Interviewer: What is the target?

Designer: It is part of AmpR, a helix-turn-helix transcriptional activator from Enterobacteriaceae.

Interviewer: And the site?

Designer: It is a largely hydrophobic surface with charged edges, formed by several helices and adjoining loops. Every structure and outcome here is computed, and nothing has been measured.

Interviewer: Here is the target sequence: MSKRLPPLNALRVFDAAARHLSFTRAAEELFVTQAAVSHQIKSLEDFLGLKLFRRRNRSLLLTEEGQSYFLDIKEIFFAINRRDA

And here is the starting design, a 93-residue minibinder: PDEEALRRLIRKLRRVFRSPPERQDELAEDFLRELERAGGEFGPEFFRELIRRIKRELRAGVPRNERDKAIFALLLAKVRRYLRLAERRAAAQ

A model of the two together, with the target as the first chain:
């Protein structure tokens, strides 16, 4: 487990959290605890040097960086999706 | 943009995904070290072109499986961070 690379599972956690905008719902989907989700997101954010989520009026939201990263992940994991411009 | 620096970064990126899994962390770190040096040297246009080239590698099928794609996503996000830093420096002028 390299200090320079976060656990690769952190990307699956991020994807679920971004889709639900809820760490609790992401945890339910992934069959893990909410604390584990929160920890994995923090680890990913620390690696990237970016905040991916923020709180606003008790709602969980993606930051601008979080939105951009979510789109990158979609493009990467759907490479056969043909990104015709 | 510095063509030699761009080609070095793309070669290192390709090498990560041509290598067996047990070497990928080491080679990803080598890419990140080179990227860090570029981060202190170049302006936003360099990183915009680097992102364009990285996306060409994606379309060419360089990451082959789920593990490759996860590593690719992490490396691309780091490049985008250096673009943002370069943009902030340019805006401060």
């Amino acid at each position: 487990m390299s200090k320079r690379l976060p656990p690769l599972n952190a990307l699956r956690v991020f994807d679920a959290a971004a889709r639900h905008l809820s760490f609790t719902r992401a945890a339910e989907e992934l069959f893990v605890t909410q604390a584990a989700v929160s920890h994995q997101i923090k680890s990913l954010e620390d690696f990237l040097g970016l905040k991916l989520f923020r709180r606003r009026n008790r709602s969980l939201l993606l930051t601008e960086e979080g939105q951009s990263y979510f789109l990158d992940i979609k493009e990467i994991f759907f490479a056969i999706n043909r990104r015709d411009a | 943009p510095d063509e030699e620096a761009l080609r070095r970064l793309i070669r290192k990126l390709r090498r990560v995904f041509r290598s067996p899994p047990e070497r990928q962390d080491e080679l990803a770190e080598d890419f990140l070290r080179e990227l860090e040096r570029a981060g202190g040297e170049f302006g936003p246009e360099f990183f915009r072109e680097l992102i364009r080239r990285i996306k060409r590698e994606l379309r060419a099928g360089v990451p082959r499986n789920e593990r490759d794609k996860a590593i690719f996503a992490l490396l691309l996000a780091k490049v985008r961070r250096y673009l943002r830093l370069a943009e902030r420096r340019a805006a401060a002028q």

Each step changes the parent sequence, meaning the best design so far. What does A28I do?

Designer: It is expected to make little difference. Position 28, on the binder's second helix, only grazes target Leu5 as either alanine or isoleucine, so the added bulk finds no real use. The parent sequence stays.

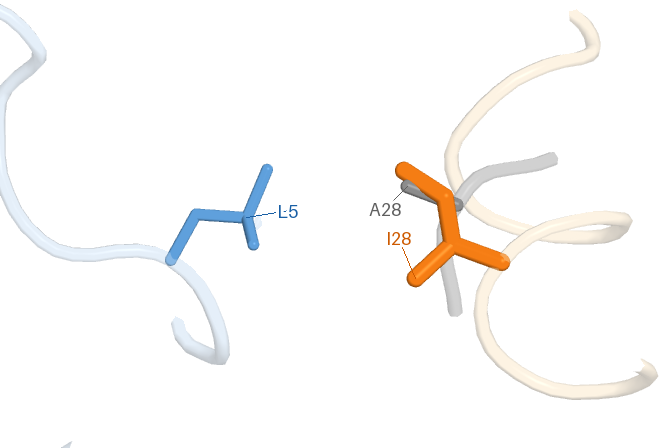
A28I beside target Leu5, with the old side chain gray, the new one orange and target residues blue. Here and below, any dashes link polar atoms that lie close in one sampled model; the text goes by what most predictions agree on, which may be fewer bonds.

Interviewer: What about L58I/A73I?

Designer: The pair is expected to hurt, and is dropped. On the third helix, position 58 keeps target Ile76 but trades Glu75 for Ile80. On the fourth, isoleucine at 73 packs against target Leu11, Tyr69, Ile73, Ile76 and Phe77, where alanine made only light contact. However, binder Phe72 loses target Ile76, and binder Lys78 loses its hydrogen bond to the target's Phe47 backbone. The extra bulk may displace the helix, though neither change can be blamed individually.

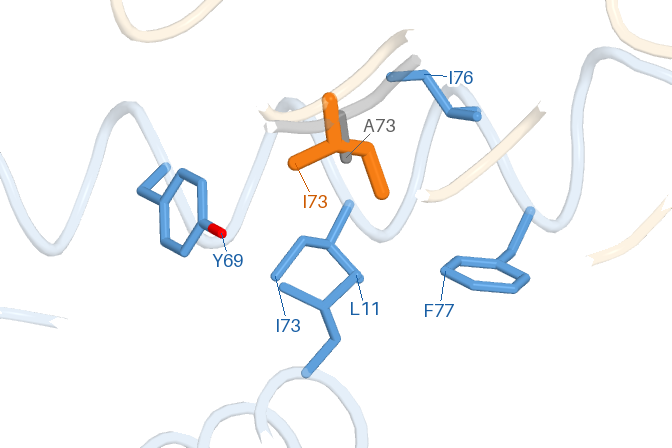
A73I with target Leu11, Tyr69, Ile73, Ile76 and Phe77.

Interviewer: How does R67M fare?

Designer: It is expected to hurt badly, and is discarded. Binder Arg67, on the fourth helix, rests against target Leu8. With methionine there is no reliable placement of the binder, and the contacts do not explain why.

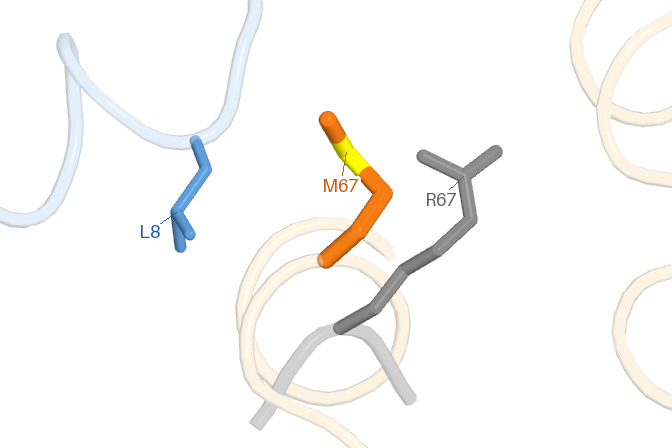
R67M near target Leu8.

Interviewer: And R67Y?

Designer: The expected effect is about neutral, so the parent sequence stands. Tyrosine makes no lasting contact with the target. Arginine's packing on target Leu8 therefore seems dispensable, and losing it cannot alone account for the methionine result.

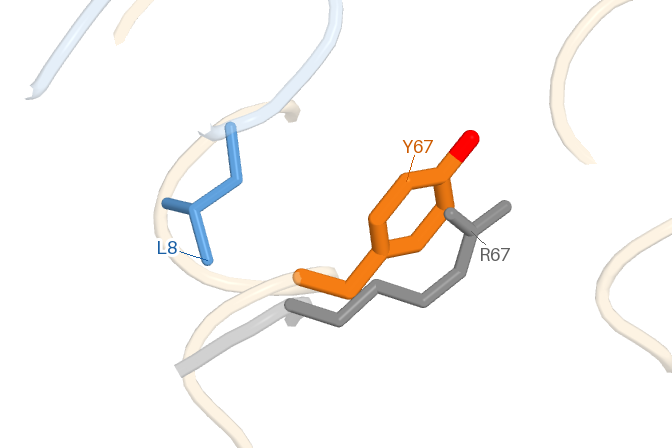
R67Y near target Leu8.

Interviewer: What happens with R84N?

Designer: Little change is expected, and it is not adopted. Binder Arg84, late in the fourth helix, forms a salt bridge with target Glu65, which the shorter, uncharged asparagine merely brushes. This peripheral charge pair appears to contribute little.

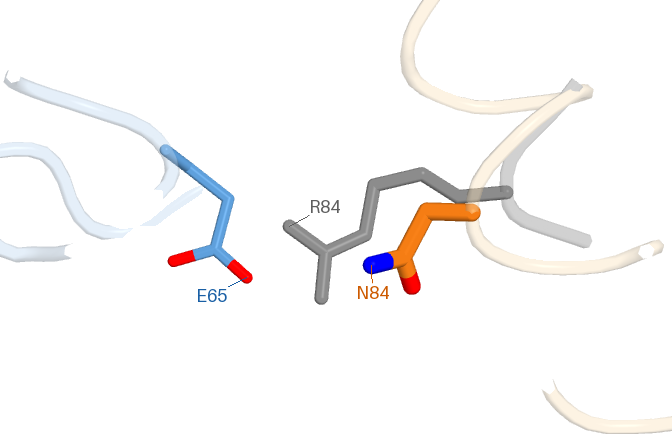
R84N beside target Glu65.

Interviewer: What about R67N/A70R?

Designer: This is expected to help, and it becomes the parent sequence. Binder Asn67 gives up the contact with target Leu8. One turn along the helix, Ala70 touches only Leu8, whereas arginine packs on target Pro7, Leu8 and Leu11 and hydrogen-bonds to the Pro6 backbone. Its long stem suits a hydrophobic surface, and its tip can donate to a carbonyl. That makes Arg70 the likelier contributor, but this step cannot separate the two.

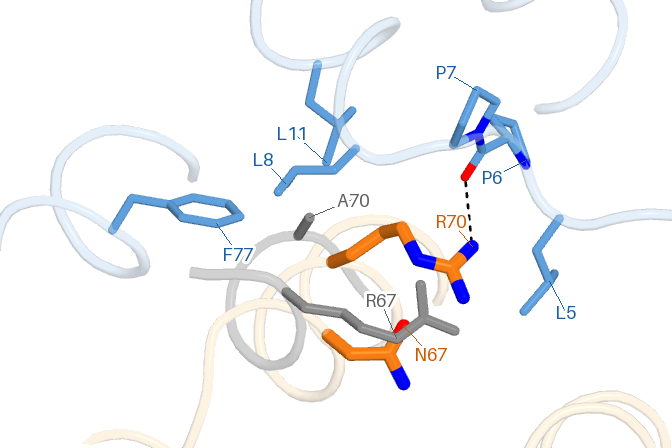
R67N/A70R with target Pro6, Pro7, Leu8 and Leu11.

Interviewer: What does A73V do?

Designer: It is expected to help, and is carried forward. Binder Ala73 makes a backbone hydrogen bond to target Tyr69, while valine packs against target Tyr69, Asp72, Ile73 and Ile76. A few contacts disappear elsewhere, including a salt bridge from binder Lys55 to target Asp72. A small branched side chain probably fills this space well, and the earlier pair containing isoleucine hints that room is limited.

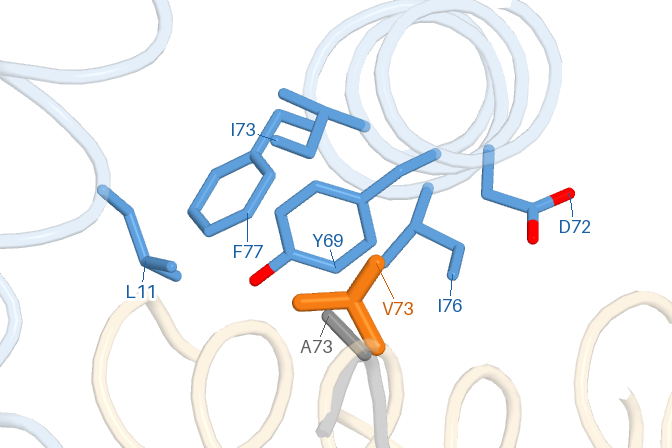
A73V with target Tyr69, Asp72, Ile73 and Ile76.

Interviewer: How about R59E/K69F?

Designer: Together they are expected to hurt, so neither is kept. Binder Arg59, on the third helix, skims target Arg83, and glutamate makes no stable contact. Binder Lys69, on the fourth, lies against target Ile76, Phe77 and Ile80, and phenylalanine adds Leu8, Leu11 and Ile73. Meanwhile, binder Arg70 loses target Leu11 and binder Val73 loses target Asp72. The ring may crowd its neighbors, or the charge reversal at 59 may be responsible.

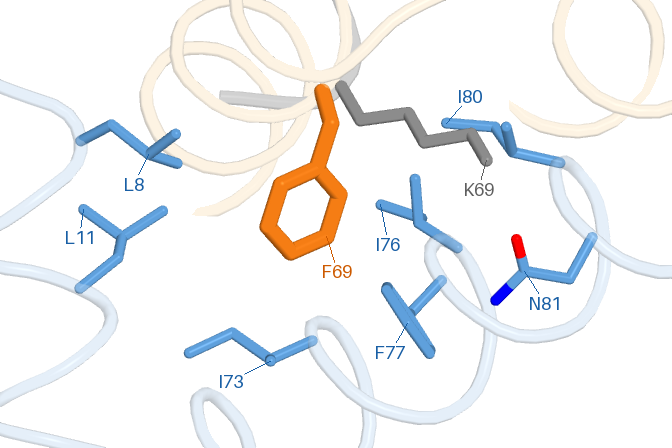
K69F with target Leu8, Leu11, Ile73, Ile76, Phe77 and Ile80.

Interviewer: And L58N?

Designer: It is expected to leave things much as they are. Binder Leu58 packs on target Glu75 and Ile76, and asparagine retains only Ile76. A large hydrophobic side chain seems unnecessary here, but the parent sequence keeps its leucine.

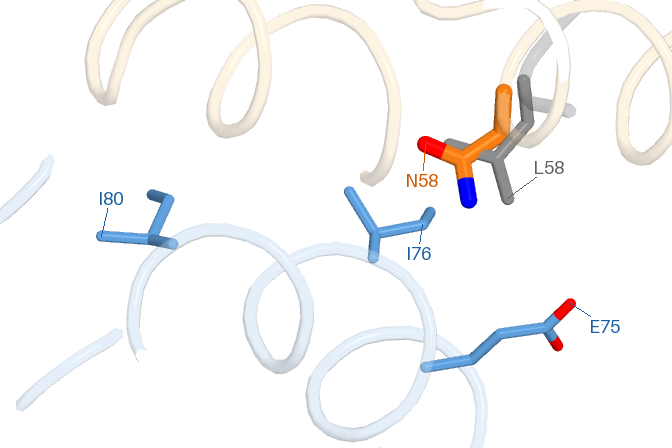
L58N with target Glu75, Ile76 and Ile80.

Interviewer: What comes of G61W?

Designer: The change is expected to hurt, and is set aside. Binder Gly61 sits in the loop before the fourth helix, with no persistent target contact. Tryptophan reaches target Ile80, as does binder Pro63, but binder Ile71 loses target Leu5. The loop may need glycine's flexibility, or the new contacts may tilt the binder away from Leu5.

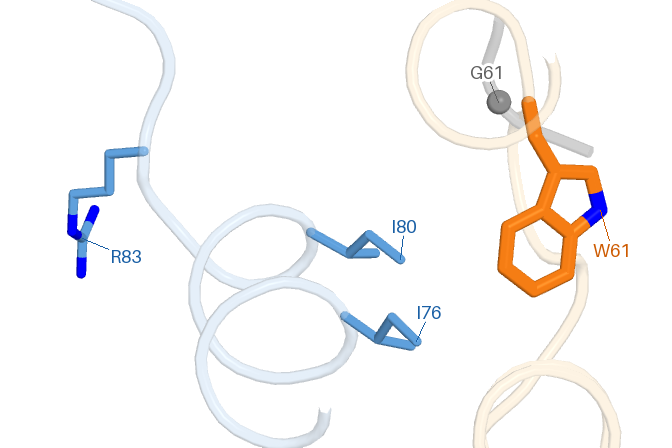
G61W with target Ile76, Ile80 and Arg83.

Interviewer: What about E29L?

Designer: This one is expected to help, and joins the parent sequence. Binder Glu29, on the second helix, hardly reaches target Lys3. Leucine packs on both Lys3 and Leu5, and binder Ala28 now settles against Leu5 too. A hydrophobic side chain plausibly suits that leucine and the lysine's carbon stem better than a carboxylate does.

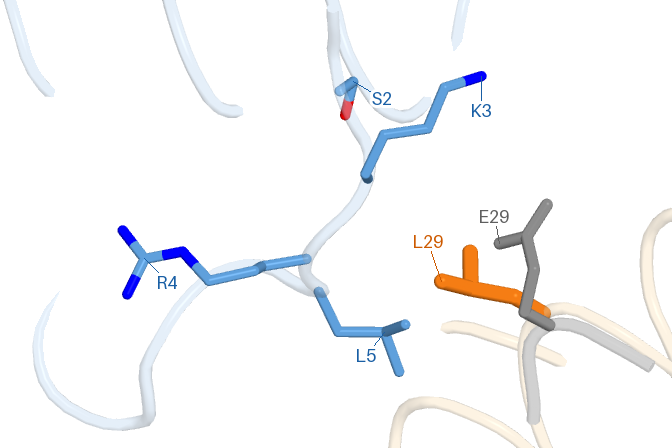
E29L beside target Lys3 and Leu5.

Interviewer: How does L74K fare?

Designer: It is expected to hurt severely, so leucine stays. Binder Leu74, midway along the fourth helix, packs on target Leu5, Pro6 and Phe47. Lysine keeps only Phe47, and binder Asp25, Ala28 and Leu29 all lose target Leu5. A charge in this hydrophobic cluster probably breaks it up, and new contacts elsewhere do not compensate.

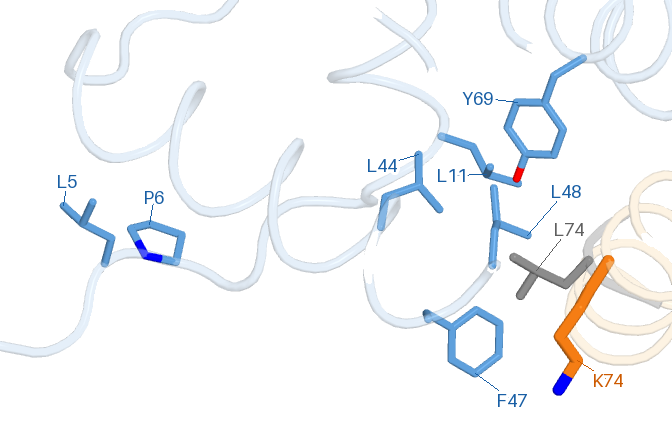
L74K with target Leu5, Pro6 and Phe47.

Interviewer: And R70A?

Designer: Going back to alanine is expected to hurt, so arginine remains. The hydrogen bond to the target's Pro6 backbone goes, along with packing on Pro7 and Leu11, leaving only Leu8. Binder Leu74 also loses target Leu5. Since binder Asn67 is still present, this isolates a contribution from Arg70.

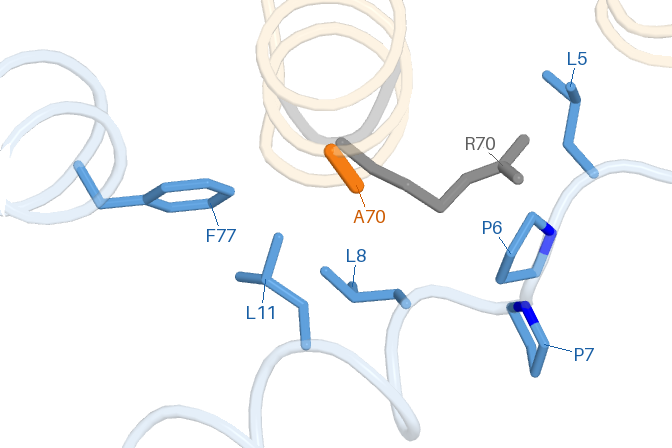
R70A with target Pro6, Pro7, Leu8 and Leu11.

Interviewer: What does V73R do?

Designer: It is expected to hurt a great deal, and is not kept. Binder Val73 nestles among target Tyr69, Asp72, Ile73 and Ile76, but with arginine the complex has no dependable predicted arrangement. A long, charged side chain is presumably hard to fit there, even with Asp72 nearby.

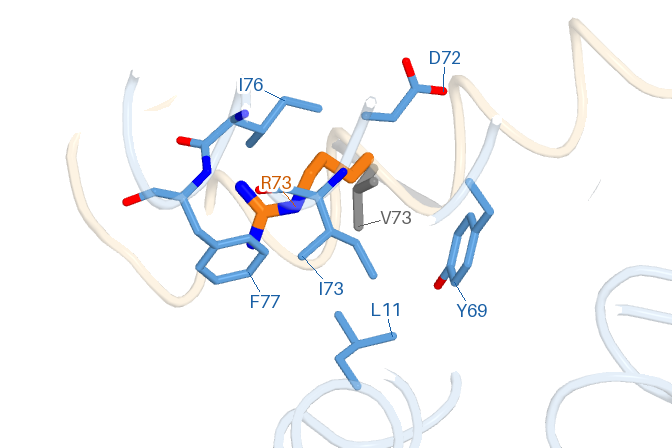
V73R, laid onto the earlier design's pose, with target Tyr69, Asp72, Ile73 and Ile76.

Interviewer: What about E66Y/R70A?

Designer: The combination is expected to hurt, and the parent sequence holds. Binder Glu66, early in the fourth helix, packs on target Leu8 and forms a salt bridge with Arg12, while tyrosine lies against target Phe77 instead. Alanine at 70 again gives up the backbone hydrogen bond, and binder Leu29 and Leu74 lose target Leu5. R70A is unfavorable alone, so we can say only that tyrosine does not rescue it.

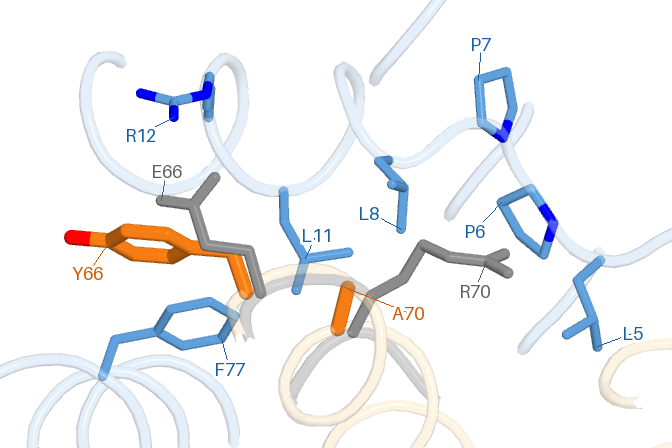
E66Y/R70A with target Pro6, Leu8, Leu11, Arg12 and Phe77.

Interviewer: And E66D?

Designer: No real change is expected, so glutamate stays. The shorter aspartate gives up target Leu8 and the Arg12 salt bridge and touches Phe77, while binder Val73 loses target Tyr69. That salt bridge appears to be optional.

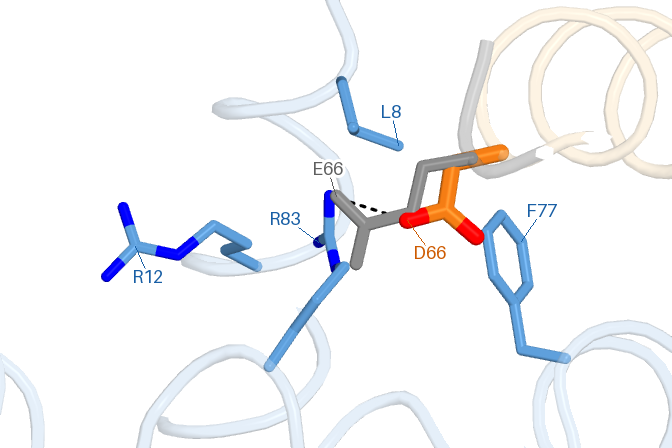
E66D with target Leu8, Arg12 and Phe77.

Interviewer: Which design is best overall?

Designer: The one carrying E29L/R67N/A70R/A73V. It is predicted to be far better than the start, with a confidently modelled interface.

Its sequence is: PDEEALRRLIRKLRRVFRSPPERQDELALDFLRELERAGGEFGPEFFRELIRRIKRELRAGVPRNENDKRIFVLLLAKVRRYLRLAERRAAAQ

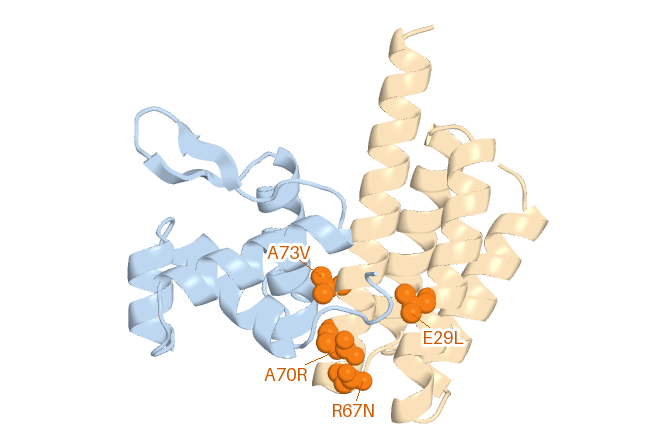
The final complex, with the target pale blue, the binder pale orange and side chains that differ from the start as orange spheres.

Interviewer: So what does this target want from a binder?

Designer: The predictions favor an interface carried by the binder's fourth helix. They favor arginine at 70 to reach the target's Pro6 backbone and cover Pro7, Leu8 and Leu11, and compact valine at 73 against target Tyr69, Ile73 and Ile76. Leucine at 74, supported by leucine at 29 on the second helix, forms a hydrophobic cluster around target Leu5. Binder Lys78 and Arg81 also hydrogen-bond to the target backbone at Phe47 and Gly49, though neither is varied here.

Binder positions 28, 58, 66 and 84 look more forgiving, and the salt bridges to target Arg12 and Glu65 seem expendable. The predictions argue against long, positively charged side chains at 73 or 74, methionine at 67 and tryptophan at 61. Above all, they favor side chains that fill available space without costing the binder its existing contacts, especially those around target Leu5 and Pro6.